Designing a nanobody against a Bacteroidota DUF4783 domain-containing protein

The site on this Bacteroidota DUF4783 domain-containing protein is a stretch of beta strands where tyrosines and a valine lie among small polar residues and charges of both signs. A binder has to cover the greasy parts without stranding polar groups away from water. All structures and outcomes here come from computation, with nothing measured.

Target sequence: MKQILTLLVVFFAYTAYSQNTEALISGLKNGSAAAVAKHFEANIELTLGKNSSAYSKQQAEAVLRNYFTKNSVKGFELKHQGTSPEGSKYLVGTLQTANGNFNTYAYGKAANGMFLVRELRIEE

Starting nanobody: QVQLQESGGGLVQAGGSLRLSCAASGNISSLFITGWYRQAPGKERELVASIIRRHYPIYADSVKGRFTISRDNAKNTVYLQMNSLKPEDTAVYYCAAPTSWTDGKPLVSPSAMKYWGQGTQVTVSS

Computed backbone of the complex, before any changes:
Amino acid sequence: MKQILTLLVVFFAYTAYSQNTEALISGLKNGSAAAVAKHFEANIELTLGKNSSAYSKQQAEAVLRNYFTKNSVKGFELKHQGTSPEGSKYLVGTLQTANGNFNTYAYGKAANGMFLVRELRIEE
Amino acid sequence: QVQLQESGGGLVQAGGSLRLSCAASGNISSLFITGWYRQAPGKERELVASIIRRHYPIYADSVKGRFTISRDNAKNTVYLQMNSLKPEDTAVYYCAAPTSWTDGKPLVSPSAMKYWGQGTQVTVSS
């Protein structure tokens, strides 16, 4: 009984954690600035091509929306991801756009069942 | 084009420490991943430690807890602090970085690296 409950709790936590990562990936795949920005910390470093700055979450969403308007997203291919025991997390992939394929990097932490993104980079 | 230059190698007794430095120059905006690799005589190059941007380290199991990788962005330099050195750590140590970190599946494998330094010898005596 206790072992079954322990396994179920671990399984649910793992599933929820994977699902939140998949939500960020889906936002990138669909070019949805709103879906991606749900993962932003209150302040985020955003690099889009050669433009790099720190933004509030709301400002970063607006800047990212404009970027996706100018670079129509066709998809996103996840290449690597990792999570440290201390909760640091990254993902690396390729954003496929009408203007080319761009290396994409997100870094942050896993907290409260959520990947909270502190830095997003899309390198043209 | 990126140039990588290692320094800090040498001869040290077992249990000792060394700090390696990898200075980067050129078009360094392309450096998302920088890592240390080593090649012992008769063996292939293998990952020692890598750092993604300035925040996420990756270590080989054989060095975890003994080695620490770090990055000083102001100096465009990546460091490898090597503590509790063993004779098995004897190798030529190389600094390396990829041009495209989305090609090839193993993100930090030697085969993904395009820019290599010239190497620095580390010799650990018993």

Each variant is made from the parent, meaning the best design so far, and edited positions are always the binder's.

1. The edits are W to Y at position 101 and T to S at position 102, in CDR3. W101 rests against target V92, N103, T104 and Y105, while T102 touches target K79 and G93 and hydrogen-bonds to N103. The variant is predicted to associate far less readily than the parent. No reliable pose emerges; shrinking two adjacent contact residues may remove too much support.

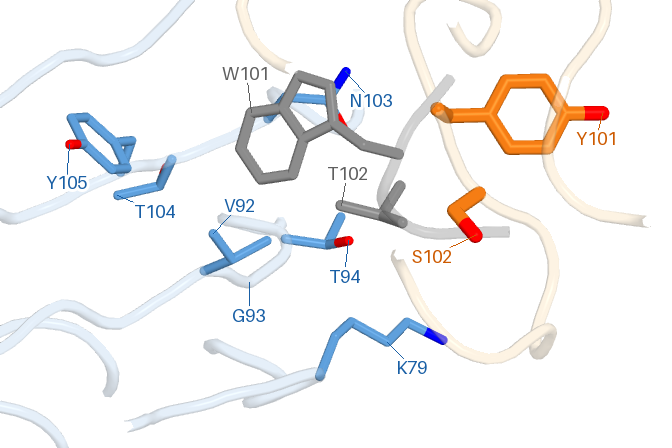
W to Y at 101 and T to S at 102, overlaid on the parent's pose, with old side chains gray, new ones orange and target residues including V92, N103 and Y105 blue. Only one of the repeated predictions is pictured each time, with dashes for its possible hydrogen bonds; only those that persist from model to model count as bonds in the text.

2. I to L at position 33, in CDR1, accompanies W to Y at position 101. I33 has no lasting target contact, while W101 covers the patch around target V92. In summary, a predicted setback. The binder cannot be placed confidently, and neither edit can be blamed alone.

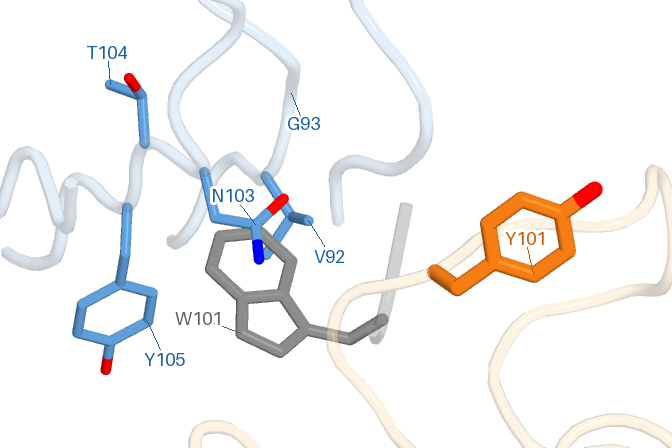
W to Y at 101, overlaid on the parent's pose near target V92, N103 and Y105.

3. I to M at position 52 (CDR2) comes with S to W at position 100 (CDR3). I52 lies against target Y90 and Y105, and S100 grazes target N103. The thing to know is that this pair weakens the modelled interaction. The pose is uncertain, so a poorly fitting methionine or a crowded tryptophan is only a guess.

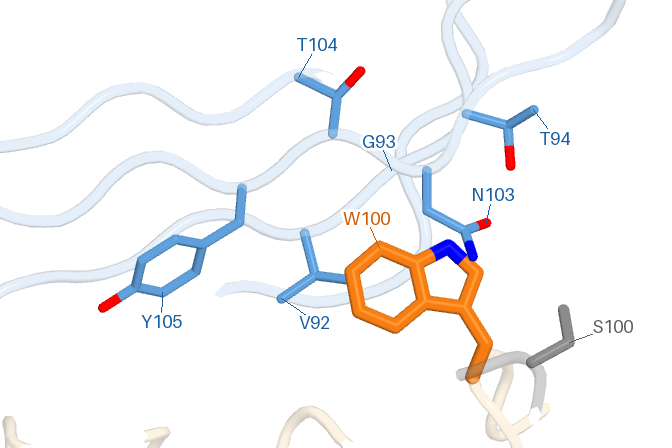
S to W at 100, near target V92, N103 and Y105.

4. P to I at position 98, a CDR3 residue without steady target contact, joins W to Y at position 101, over target V92. This variant is predicted to associate far more readily and becomes the parent. I98 stays off the target, while Y101 touches target K79, H80, V92 and N103 and hydrogen-bonds to H80. Binder F32 now meets target V92, and binder H55 hydrogen-bonds to target Y105 and E119. Binder T102 loses its hydrogen bond, and binder R53 its salt bridge to target E119. Since tyrosine fared poorly in both variants retaining P98, replacing the rigid proline may let the loop seat it, though neither edit is isolated.

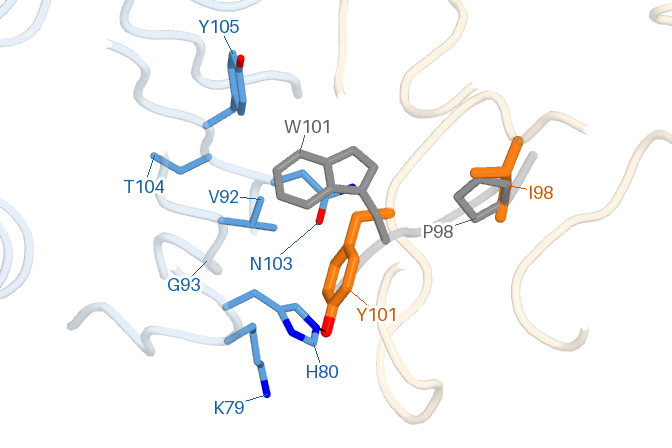
P to I at 98 and W to Y at 101, with target K79, H80, V92 and N103.

5. Next come F to R at position 32 (CDR1) and R to H at position 53 (CDR2). F32 touches target V92; R53 lies along target Y105 and the like-charged R121 and pairs with E123. The computed verdict is a large setback. R32 forms a salt bridge with target E123 and a hydrogen bond to the E124 backbone but leaves V92, while H53 keeps the packing without the bridge. The new polar contacts probably cannot repay the lost hydrophobic cover and loosened CDR2 contacts.

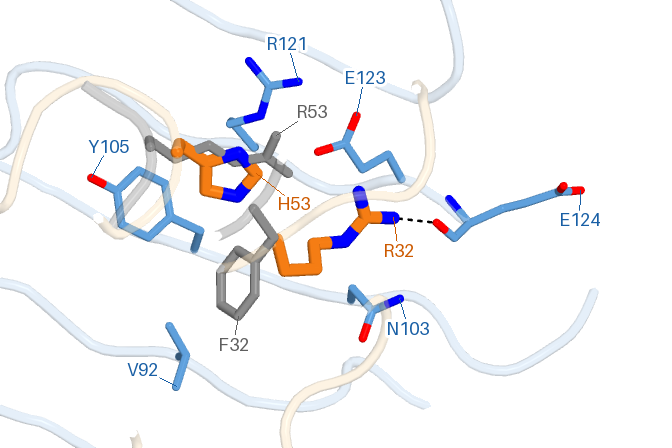
F to R at 32 and R to H at 53, with target V92, Y105, R121 and E123.

6. In CDR3, D to N at position 103 is paired with L to F at position 107. D103 forms a salt bridge with target K79, and L107 sits against target H80 and Y90. These edits leave the predicted interaction about the same, and the parent stays. The asparagine hydrogen-bonds to K79 and the phenylalanine covers the same two rings, so each plausibly does its predecessor's job.

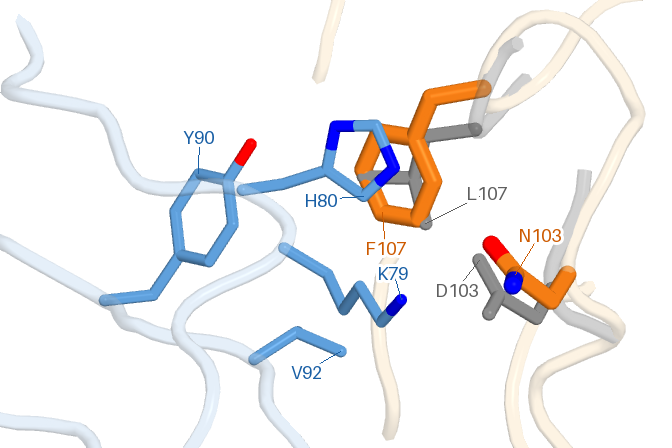
D to N at 103 and L to F at 107, with target K79, H80 and Y90.

7. R to G at position 53 comes with Y to W at position 101. R53 bridges to target E123, and Y101 hydrogen-bonds to target H80. The variant is expected to associate less readily than the parent. G53 hardly reaches the target. W101 keeps tyrosine's neighbors and makes a backbone hydrogen bond with target N103, but the H80 bond goes, as do binder H55's hydrogen bonds. These polar losses may explain the decline.

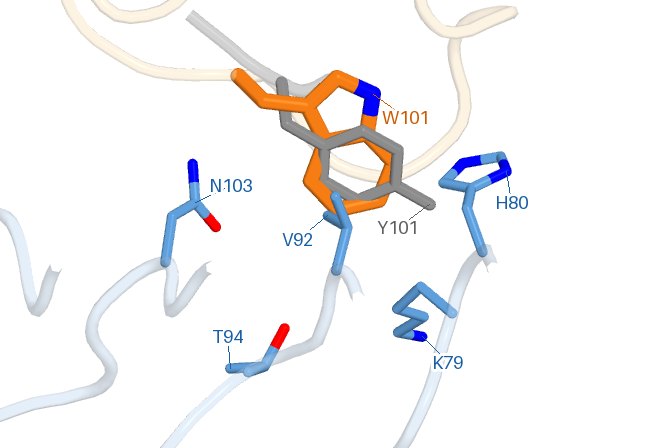
Y to W at 101, with target K79, H80, V92 and N103.

8. The CDR2 edits are R to D at position 53 and I to F at position 58. R53 contacts target Y105, R121 and E123, while I58 brushes target Y90. In short, a large predicted setback. There is no dependable pose, but aspartate could be repelled by target E119 and E123, and the added ring may also contribute.

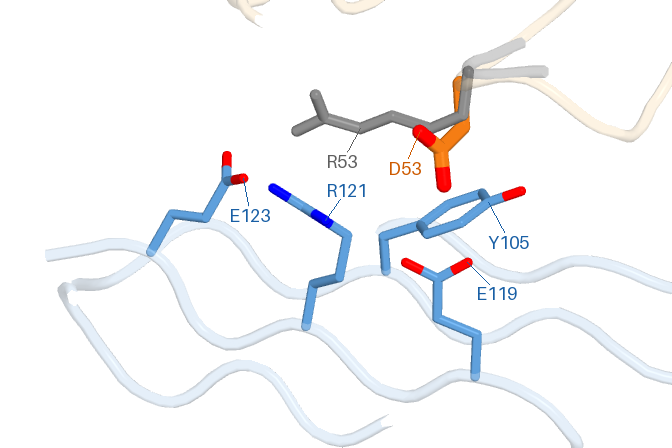
R to D at 53, overlaid on the parent's pose near target Y105, E119, R121 and E123.

9. Y to M at position 56 (CDR2) joins D to M at position 103. Y56 nestles among target G82, S84, S88, K89, Y90 and Y107, hydrogen-bonding to the T83 and S84 backbone; D103 pairs with target K79. What matters is that the modelled interaction weakens greatly. M56 still packs but lacks those bonds, and M103 makes no steady contact. Packing alone apparently cannot replace the polar interactions.

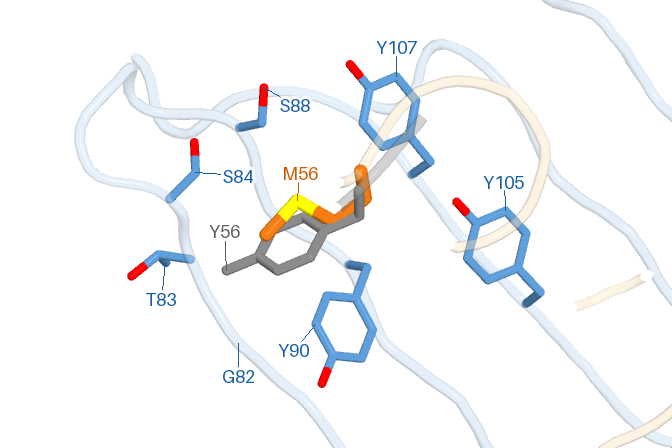
Y to M at 56, with target T83, S84, S88, Y90 and Y107.

10. Y to F at position 101 accompanies L to A at position 107. Both old residues touch target H80, and L107 also meets target Y90. Predicted association is far poorer than the parent's. With no trustworthy pose, I can only infer that losing the hydroxyl and most of the leucine undermines the hold around H80.

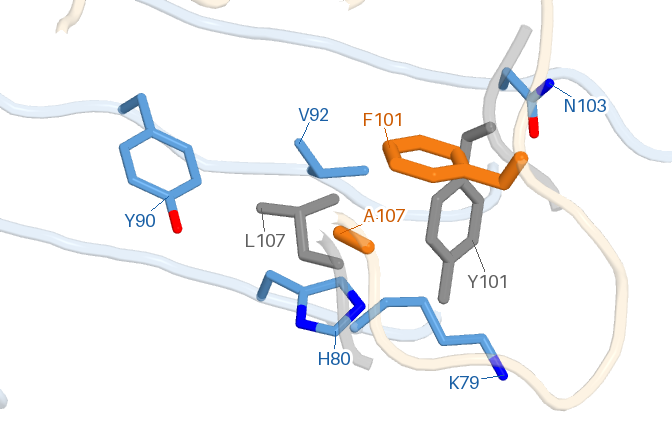
Y to F at 101 and L to A at 107, overlaid on the parent's pose near target H80, Y90 and V92.

11. The same residues flanking target H80 change again: Y to S at position 101 and L to V at position 107. The summary is a large computed setback. The binder's placement is unresolved. Serine keeps a hydroxyl and valine stays hydrophobic, but both may be too short.

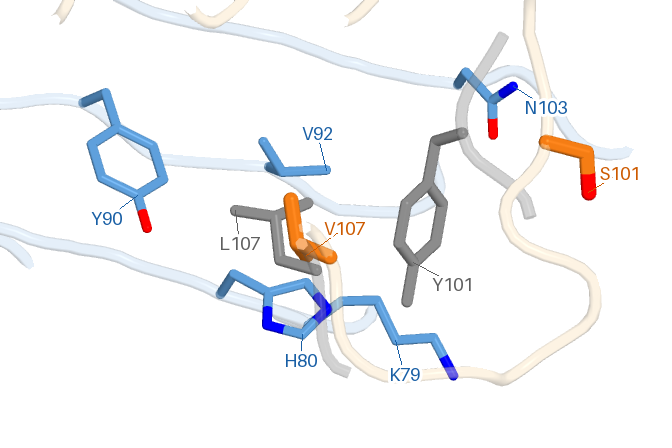
Y to S at 101 and L to V at 107, overlaid on the parent's pose near target H80, Y90 and V92.

12. In CDR1, I to L at position 33 joins T to S at position 34. Neither old residue steadily touches the target. The pair strengthens the predicted interaction, and this variant becomes the parent. Neither new residue makes steady contact either, so the contacts do not explain the gain.

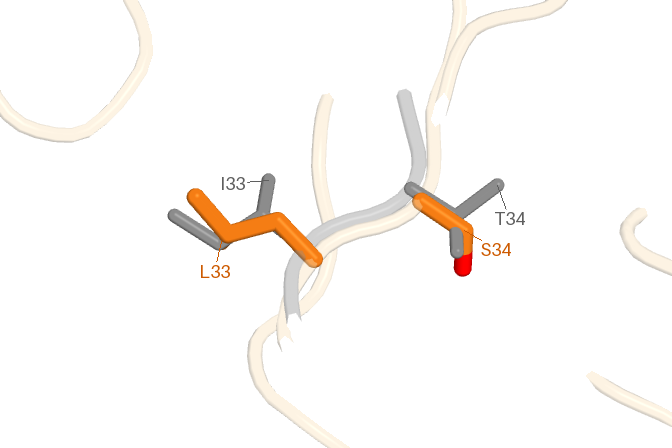
I to L at 33 and T to S at 34, with no target residue close enough to draw.

13. Y to R at position 56 comes with L to E at position 107. Y56 bonds to the target backbone at T83 and S84, and both old residues lean on target Y90. The variant is predicted to associate much less readily than the parent. No convincing pose results, perhaps because burying charges at these packed positions is costly.

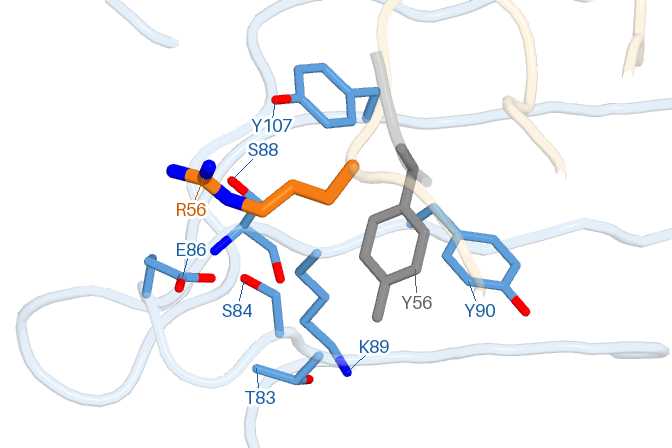
Y to R at 56, overlaid on the parent's pose near target T83, S84, Y90 and Y107.

14. Y to S at position 56 and D to Y at position 103 replace the partners of the target's T83 and S84 backbone and K79, respectively. Overall, a large predicted setback. The pose shifts: S56 touches target Y90 and hydrogen-bonds to Y105, binder Y103 moves onto target T94 and N101, and binder H55 loses its hydrogen bonds. Removing both attachments probably lets the binder slide.

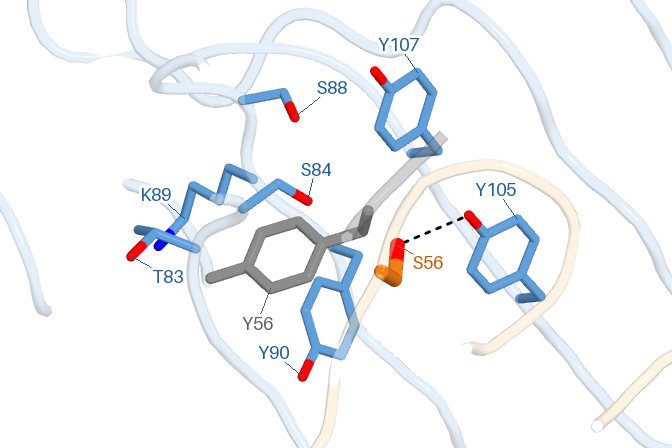
Y to S at 56, with target T83, S84, Y90 and Y105.

15. Y to L at position 101 joins D to L at position 103. Y101 hydrogen-bonds with target H80 and N103, and D103 pairs with target K79. The upshot is a weaker modelled interaction. L101 still touches target K79, H80 and V92, while L103 only skims target K79 and T94. The missing hydrogen bonds and salt bridge are the likely cost.

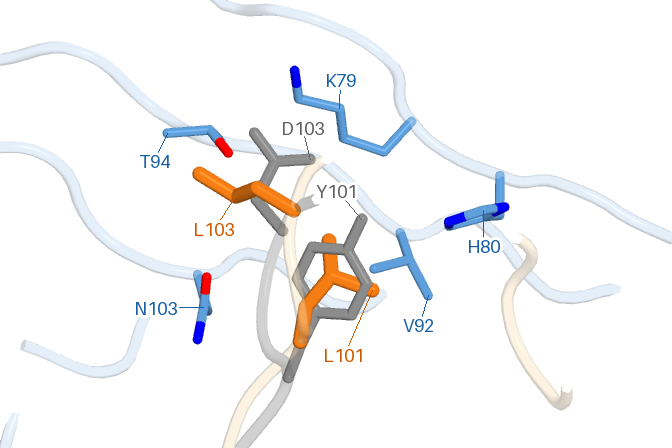
Y to L at 101 and D to L at 103, with target K79, H80, V92 and T94.

The best design is variant 12, carrying I to L at 33, T to S at 34, P to I at 98 and W to Y at 101. Its interface is confidently modelled and predicted to be far better than the starting one.

Final sequence: QVQLQESGGGLVQAGGSLRLSCAASGNISSLFLSGWYRQAPGKERELVASIIRRHYPIYADSVKGRFTISRDNAKNTVYLQMNSLKPEDTAVYYCAAITSYTDGKPLVSPSAMKYWGQGTQVTVSS

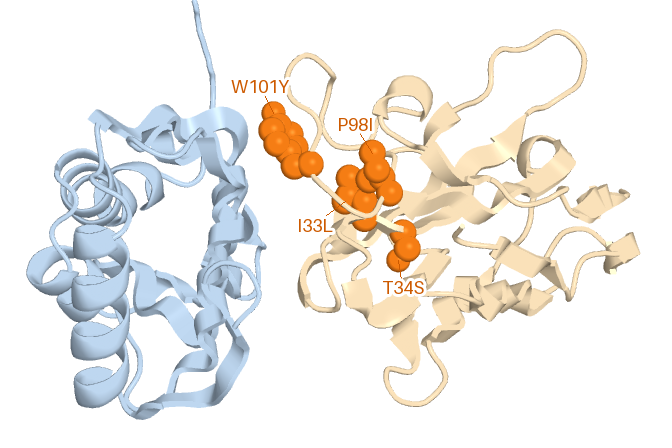
The final complex, with the target pale blue, the binder pale orange and side chains differing from the start as orange spheres.

The predictions favor tyrosines at binder positions 56 and 101, combining packing with hydrogen bonds to the target's T83 and S84 backbone and to H80. Y101 is favored only in designs that also carry I98, so positions off the interface deserve attention. Hydrophobic binder residues at 32, 52 and 107 cover target V92, Y90, Y105 and H80, with leucine or phenylalanine acceptable at 107. Binder R53, R54 and H55 meet target E123, E45 and E119, respectively, while aspartate or asparagine at binder position 103 suits target K79. Although the evidence comes from paired edits, the predictions argue against replacing either tyrosine, shrinking or charging position 107, giving up R53, or making position 103 greasy.